# Designing a minibinder against a Saprolegnia lectin domain

The target is a ricin B lectin domain-containing protein from Saprolegnia.

Target sequence: MVVYLIADNGKGFGYCNGCSVAGYKIPARTGKWAQNVHVRRVPSGEIALYNQKQKLYWSRCVDCDAKNKPNQVVLRHKTWQESNATRWTCEDVSKTHIRFKDVEGKYLTRDAELPNLAGNLIMSVAWNATAPAPQLWTVTTW

Starting binder: GLEIIRFKPRPIEKGGKEMLEVRVLAKDPDGNQYFKTVTLPADKMKSDKDIRKALEKKIKEFEQ

In silico complex, binder last:
Amino acid sequence: MVVYLIADNGKGFGYCNGCSVAGYKIPARTGKWAQNVHVRRVPSGEIALYNQKQKLYWSRCVDCDAKNKPNQVVLRHKTWQESNATRWTCEDVSKTHIRFKDVEGKYLTRDAELPNLAGNLIMSVAWNATAPAPQLWTVTTW
Amino acid sequence: GLEIIRFKPRPIEKGGKEMLEVRVLAKDPDGNQYFKTVTLPADKMKSDKDIRKALEKKIKEFEQ
């Protein structure tokens, strides 16, 4: 199943095609367009989020170097089996919005505190019950 | 650049004006697919050709 994720500010989930990133940890960021996400079901009832072009899974960065922040969401791992950082649970928040919980109980989040010209980085951080909007996603098949 | 591969217009009303909400699917030269929604004025959109032309203009403006 292919989906597109829209953040709270109307920007799309993806990566910067053509940006230079040290190592093999391509960071997630918001952009003018949402990029295709291939949803894969795992036997535990969780899901994995696959990028077909890069052949890598959207993952919480466990042991990030100086260029990636702890808990930054990155394209990493060729298989969902090699790390639980690739695993997410999809939770309905309303009829129109969902949240994505990682195995540590943290949530896929647009980081509003990292402004730049290209968009916001995406993190996996604790639920913010008083201001959850950056942790809420609209999901569409197109 | 991005090439529009499909679009689905839907009439909506916004601020008392008839508009088109257009769901757009595009691809880059490497075959990655991209999605966004674009809002267009409805009064000048008489055919799919008119809509595609307007979308291509909007997409060029966004890439700037």
């Amino acid at each position: 199943m292919v989906v597109y994720l829209i953040a709270d500010n109307g920007k799309g989930f993806g990566y910067c095609n053509g940006c230079s990133v040290a190592g093999y940890k391509i960071p997630a960021r918001t952009g003018k367009w949402a990029q295709n996400v291939h949803v894969r079901r795992v036997p535990s009832g969780e899901i994995a989020l696959y990028n077909q072009k890069q052949k890598l899974y959207w993952s919480r960065c466990v042991d990030c170097d100086a260029k990636n922040k702890p808990n930054q969401v990155v394209l990493r791992h060729k298989t969902w089996q090699e790390s639980n950082a690739t695993r997410w649970t999809c939770e309905d928040v309303s009829k129109t919005h969902i949240r994505f919980k990682d195995v540590e109980g943290k949530y896929l989040t647009r980081d509003a505190e990292l402004p730049n010209l290209a968009g916001n980085l995406i993190m996996s951080v604790a639920w913010n019950a008083t201001a959850p909007a950056p942790q809420l996603w609209t999901v569409t098949t197109w | 650049g991005l090439e529009i591969i499909r679009f689905k217009p839907r009439p909506i009303e916004k601020g008392g004006k008839e508009m088109l909400e257009v769901r757009v699917l595009a691809k880059d030269p490497d075959g990655n697919q991209y999605f966004k929604t674009v809002t267009l004025p409805a009064d000048k959109m008489k055919s799919d050709k008119d809509i595609r032309k307007a979308l291509e203009k909007k997409i060029k403006e966004f890439e700037q």

All structures and shifts in binding described here come from computation, not experiment.

## Design 1

Problem: What does F7V do in the binder's first strand?

Solution: It scores level with the starting design, which remains the current lead. Phenylalanine and valine both only graze target Trp142, so the ring probably contributes little there.

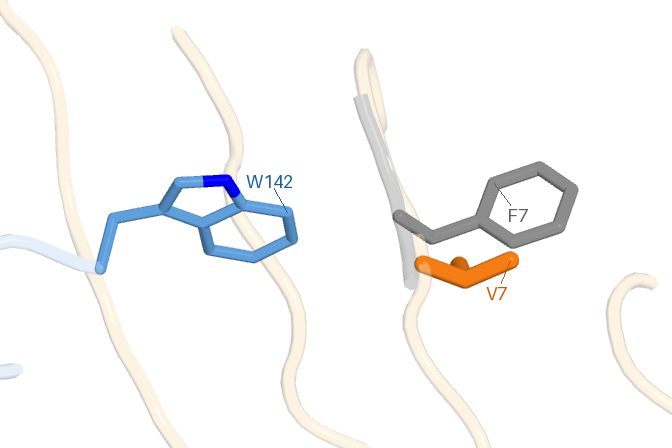
F7V beside target Trp142, with the old side chain gray, the new one orange and target residues blue. Only one of the repeated predictions is pictured each time, with dashes for its possible hydrogen bonds; the text counts only contacts that most of the models share.

## Design 2

Problem: How does F7I, one carbon larger than valine, compare?

Solution: Predicted binding is essentially unchanged, and the binder keeps Phe7. Isoleucine also just brushes target Trp142, suggesting a peripheral position.

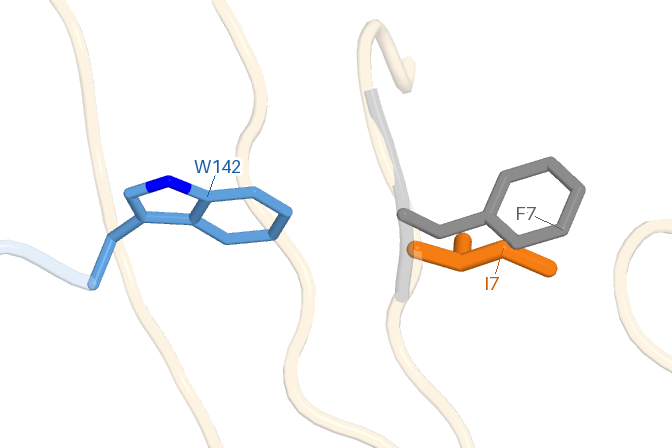
F7I beside target Trp142.

## Design 3

Problem: What follows from E63D+Q64P in the binder's C-terminal loop?

Solution: The pair is expected to enhance affinity and gives a new current lead. Both old residues skim target Lys32; now Asp63 skims target Trp33, and Pro64 target Asn17, Gly18 and Arg29. Such faint contacts do not explain the gain, though proline may stiffen the tail.

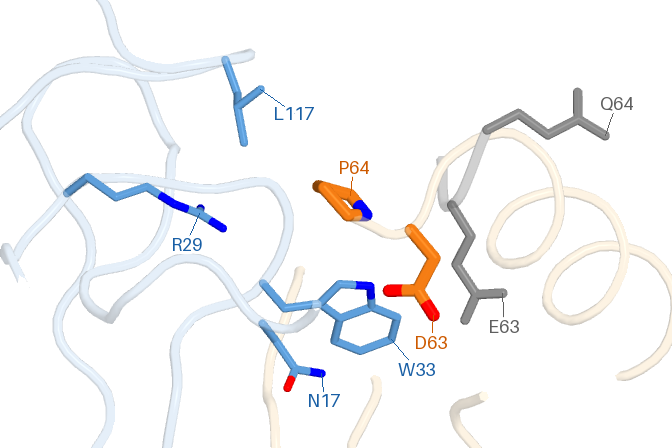
E63D+Q64P with target Asn17, Arg29, Trp33 and Leu117, the old binder overlaid on the new pose.

## Design 4

Problem: Y34W enlarges a ring in the third strand. Does it matter?

Solution: The score hardly moves, so Tyr34 stays. Tryptophan keeps tyrosine's packing against target Trp33 and Gln35 and adds Ala34. Binder Gln33 gains contact with target Asn36, but binder Asp28 loses its salt bridge to target Lys53, perhaps cancelling the benefit.

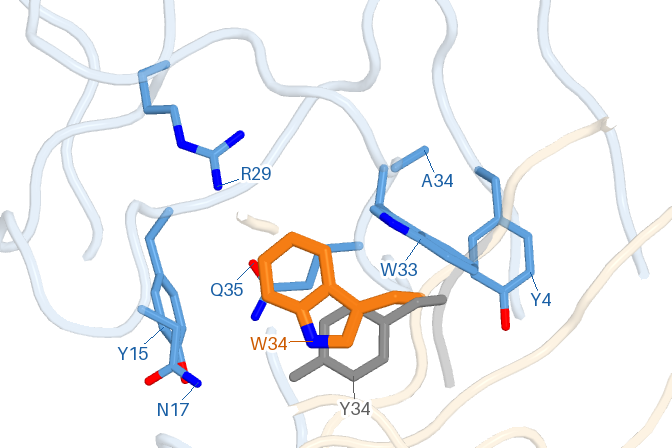
Y34W among target residues including Trp33, Ala34 and Gln35.

## Design 5

Problem: What happens when A26M lengthens a side chain in the second strand?

Solution: It is predicted to bind far more weakly and is discarded. Binder Ala26 rests against target Trp33, whereas the methionine variant cannot be placed reliably on the target. There may be room for little beyond a methyl group.

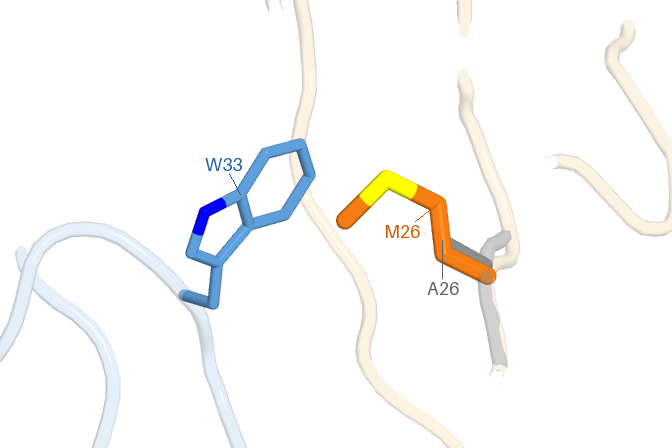
A26M beside target Trp33.

## Design 6

Problem: How does N32R+E61W, in the third strand and the tail, fare?

Solution: It scores below the current lead. Like asparagine, Arg32 lies against target Lys53, but it puts two positive charges together. Trp61 adds a backbone hydrogen bond to target Lys32, while the binder loses its Asp28 salt bridge and Gln33's backbone pairing with target Asn36. Repulsion is plausible, though neither substitution is tested alone.

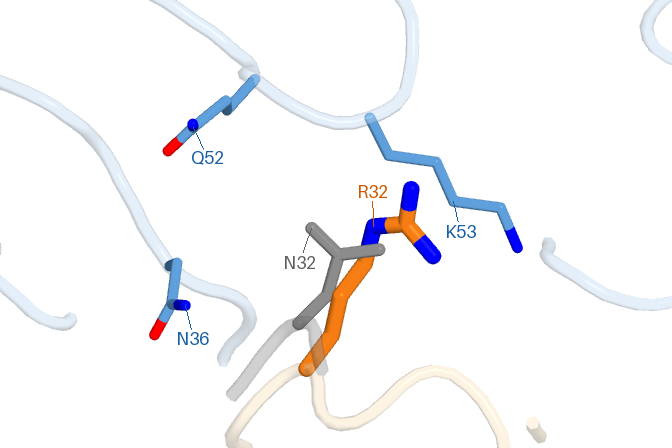
N32R with target Asn36, Gln52 and Lys53.

## Design 7

Problem: Q33S shortens a polar side chain in the third strand. With what effect?

Solution: The substitution is predicted to boost binding and is carried forward. Serine preserves glutamine's hydrogen bond to target Tyr4 and backbone pairing with target Asn36, adding packing on the former and another backbone hydrogen bond to the latter. Its compact hydroxyl may let the strand settle closer.

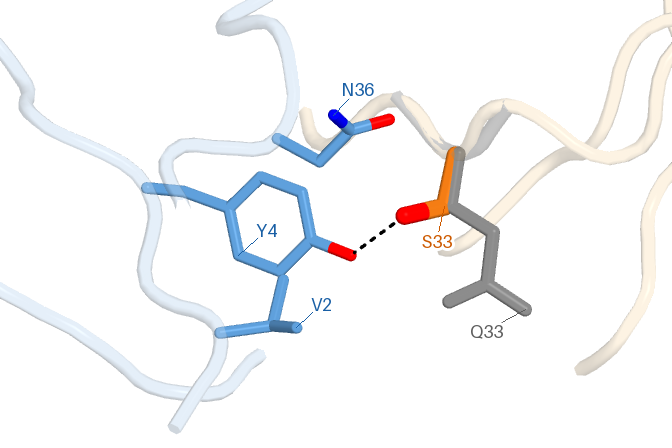
Q33S with target Val2, Tyr4 and Asn36.

## Design 8

Problem: What if Y34F+P64D removes a strand hydroxyl and adds an acid to the tail?

Solution: Expected affinity is about the same, and neither is kept. Phe34 covers target Trp33 and Gln35 as tyrosine does, suggesting the hydroxyl is dispensable. Asp64 replaces proline's light touches with packing on target Gly31 and Lys32 and a hydrogen bond, without net benefit.

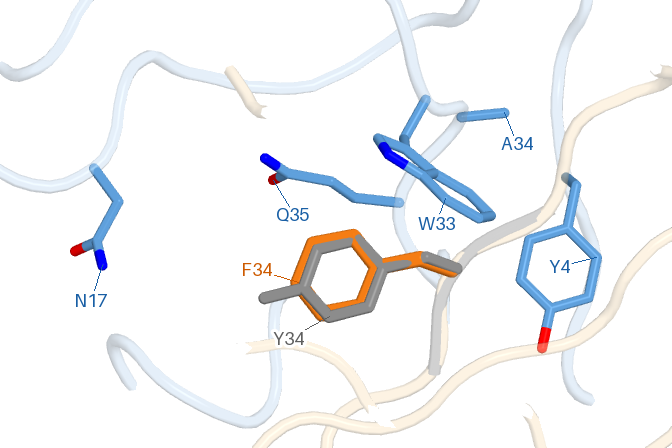
Y34F among target residues including Trp33 and Gln35.

## Design 9

Problem: Where does L25T+K36F, spanning the second and third strands, rank?

Solution: It is far inferior by the score, with no dependable bound arrangement. In the current lead, Leu25 contacts target Tyr4 and Trp142, and Lys36 contacts target Trp33. Small, polar threonine may cover those rings poorly, but phenylalanine could also be responsible.

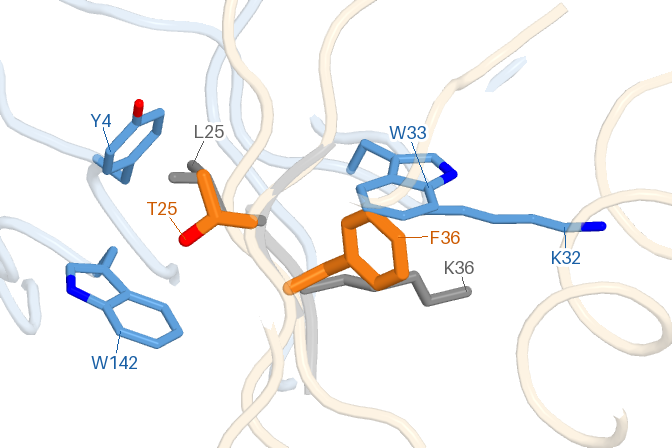
L25T+K36F overlaid on the earlier pose, with target Tyr4, Lys32, Trp33 and Trp142.

## Design 10

Problem: What comes of trimming a helix side chain with I59A?

Solution: This design is predicted to bind more tightly and becomes the current lead. Alanine gives up most of isoleucine's contact with target Trp33. However, binder Ser33 gains a hydrogen bond to target Asn36, and binder Glu61 and Pro64 now meet target Lys32 and Leu117, respectively. Less bulk may allow neighbouring segments to seat better.

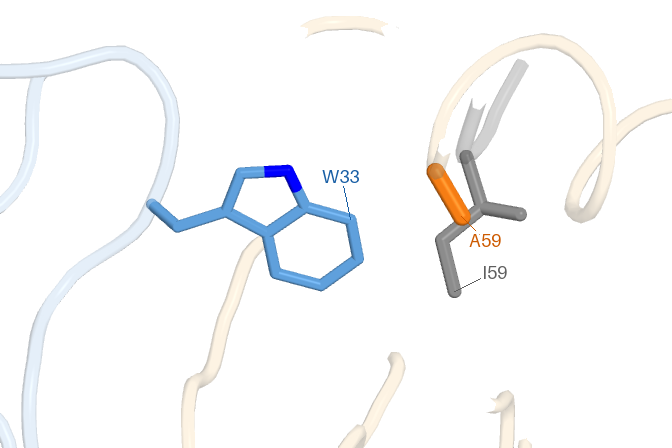
I59A beside target Trp33.

## Design 11

Problem: V24I+D63E adds one carbon each to the second strand and the tail. What results?

Solution: The pair is expected to reduce affinity and is dropped. Ile24 contacts target Trp33 as valine does. Binder Asp63 by now nestles against target Gly31 and Lys32 and hydrogen-bonds to the target backbone at Lys32 and Trp33; Glu63 scarcely touches that loop. Its extra length is a likely, though unisolated, cause.

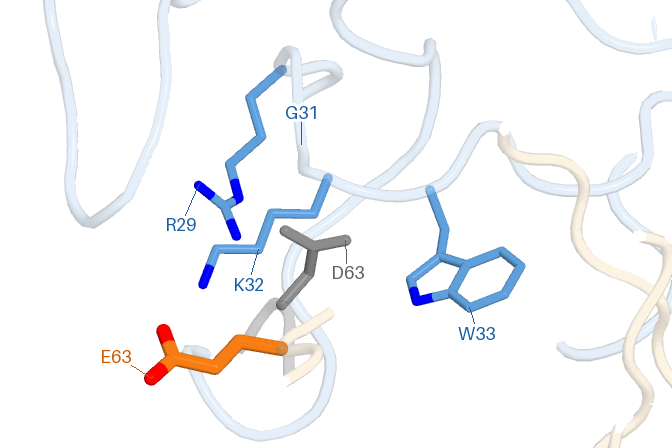
D63E with target Arg29, Gly31, Lys32 and Trp33.

## Design 12

Problem: How does the tail respond to D63L alone?

Solution: It is predicted to diminish binding, so Asp63 stays. Leucine resembles aspartate in shape, but its side chain cannot accept hydrogen bonds, and it makes no lasting target contact. This argues that aspartate's bonds to the target backbone matter.

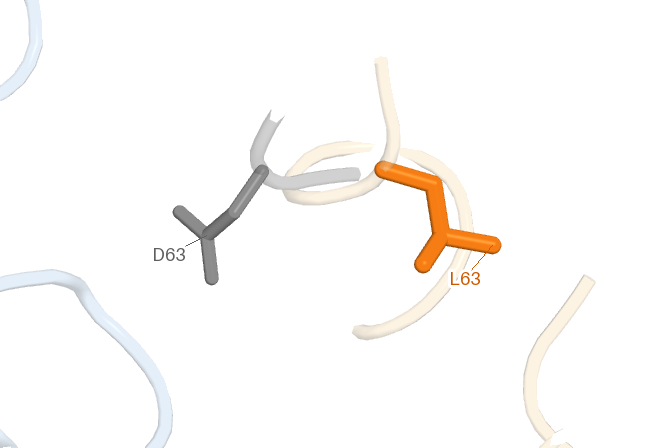
D63L, the old binder overlaid on the new pose, with no target residue near enough to draw.

## Design 13

Problem: What does I4G do to a binder whose first strand is otherwise unchanged?

Solution: The variant scores below the current lead. Binder Ile4 only grazes target Trp33, and glycine has no steady contact. Elsewhere, binder Tyr34 gains a hydrogen bond to target Asn17, but binder Ser33, Glu61 and Asp63 lose contacts. Glycine may loosen the sheet.

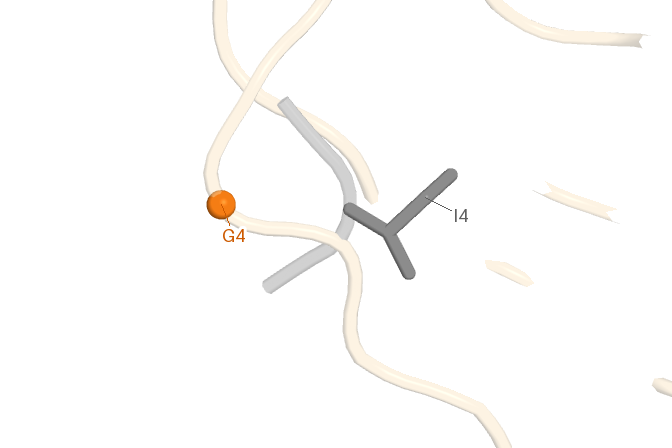
I4G, the old binder overlaid on the new pose, with no target residue within drawing range.

## Design 14

Problem: What is the effect of K36R+P64Q in the third strand and the tail?

Solution: It roughly ties with the current lead and is not adopted. Arg36 keeps lysine's contact with target Trp33 and adds Lys32. Gln64 forfeits proline's backbone hydrogen bonds to target Asn17 and Arg29 and its packing on Leu117. Gains and losses may balance.

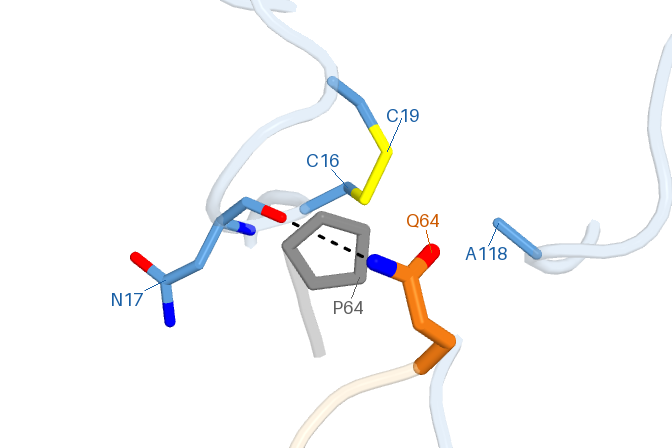
P64Q with target Cys16, Asn17, Cys19 and Ala118, the old binder overlaid on the new pose.

## Design 15

Problem: R23I+K36Y removes positive charges from the second and third strands. How does it score?

Solution: It falls far below the current lead. Binder Arg23 hydrogen-bonds to target Thr140 and the Trp142 backbone, whereas isoleucine merely leans on Trp142. Tyr36 still meets target Trp33, but binder Val24 and Ala26 no longer do. Either substitution could contribute.

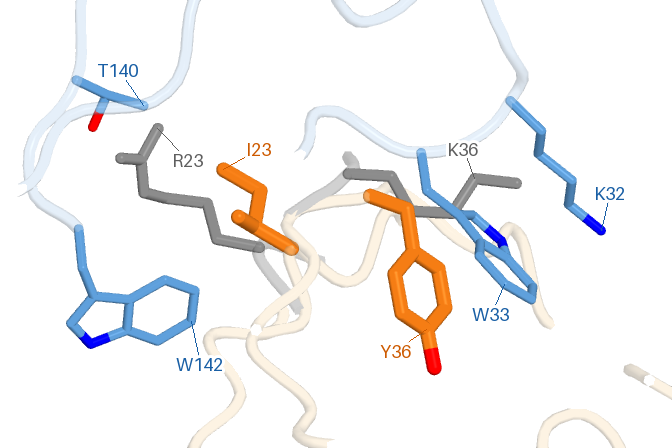
R23I+K36Y with target Lys32, Trp33, Thr140 and Trp142.

## Design 16

Problem: What about V24E+F35W in those same strands?

Solution: It is expected to reduce affinity sharply and is set aside. Both positions keep their target partners, but binder Arg23 loses its bond to target Thr140, and tail contacts thin. Burying a charge against target Trp33 may be costly, or the larger ring may shift the binder.

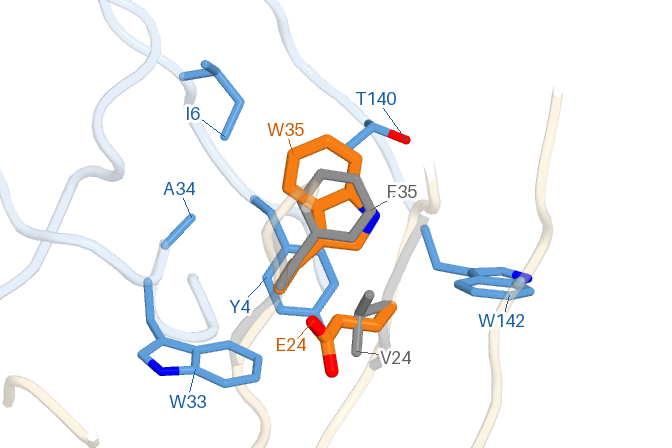
V24E+F35W with target Tyr4, Ile6, Trp33, Ala34, Thr140 and Trp142.

## Design 17

Problem: How do adjacent aromatics, N32W+S33F, suit the third strand?

Solution: Much weaker binding is predicted, so the current lead stands. Trp32 reaches target Gln52 as well as Lys53, but Phe33 loses serine's hydrogen bonds to target Tyr4 and Asn36, including the backbone pairing. The added bulk probably pries the strand away.

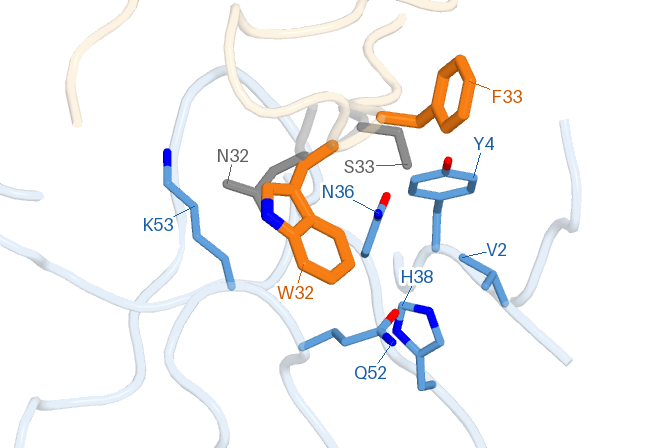
N32W+S33F among target residues including Tyr4, Asn36, Gln52 and Lys53.

## Design 18

Problem: What does R6H+K36R bring to the first and third strands?

Solution: The design is superior by the score and becomes the current lead. His6 lies against target Trp142 as arginine does, while Arg36 again adds target Lys32 to Trp33. Unlike in design 14, binder Pro64 is retained, which may let that contact pay off, although histidine could share the credit.

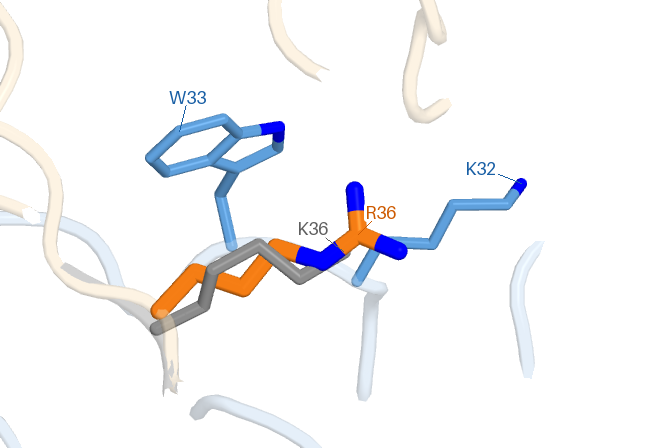
K36R with target Lys32 and Trp33.

## Design 19

Problem: How does S33M, a flexible hydrophobic substitution in the third strand, compare?

Solution: It is predicted to bind more weakly, and Ser33 stays. Methionine packs against target Tyr4 and Asn36 and preserves the backbone pairing, but loses serine's other hydrogen bonds to them. Packing apparently cannot replace those bonds.

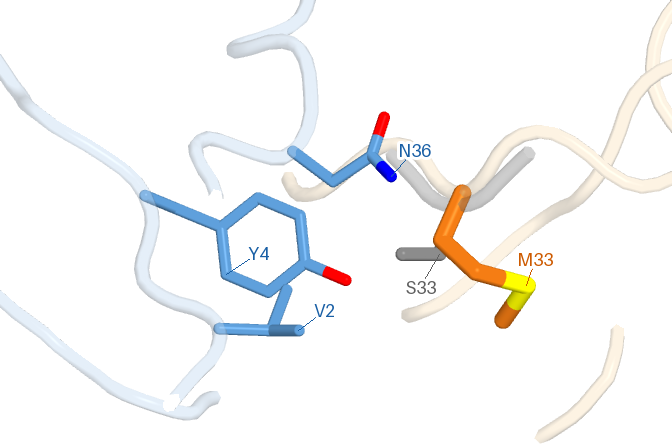
S33M with target Val2, Tyr4 and Asn36.

## What the predictions favor

The best is design 18, which carries R6H+Q33S+K36R+I59A+E63D+Q64P and scores far above the start.

Final binder: GLEIIHFKPRPIEKGGKEMLEVRVLAKDPDGNSYFRTVTLPADKMKSDKDIRKALEKKAKEFDP

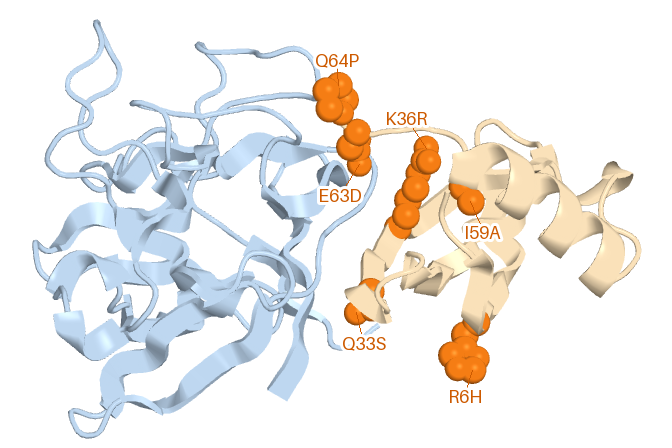
The final complex, with the target pale blue, the binder pale orange and side chains that differ from the start as orange spheres.

The predictions favor a binder strand that pairs with the target backbone, through Ser33 to target Asn36 and Phe35 to target Ala34. Around it, nonpolar side chains cover the target's aromatic rings: binder Leu25 and Phe35 lie on target Tyr4 and Trp142, while binder Val24, a small Ala26, an aromatic at 34 and Arg36 surround target Trp33. At binder position 59, alanine is preferred to isoleucine.

The favored polar groups have a particular reach: short Ser33 for target Tyr4 and Asn36, long Arg23 for target Thr140, and Asp63 for the target backbone at Lys32 and Trp33, with Pro64 beside it.

The models disfavor bulky hydrophobic residues at binder positions 26 and 33, leucine at 63 and glycine at 4. Paired substitutions also caution, less conclusively, against a positive charge at 32, a negative one at 24, and replacing Arg23 or Leu25.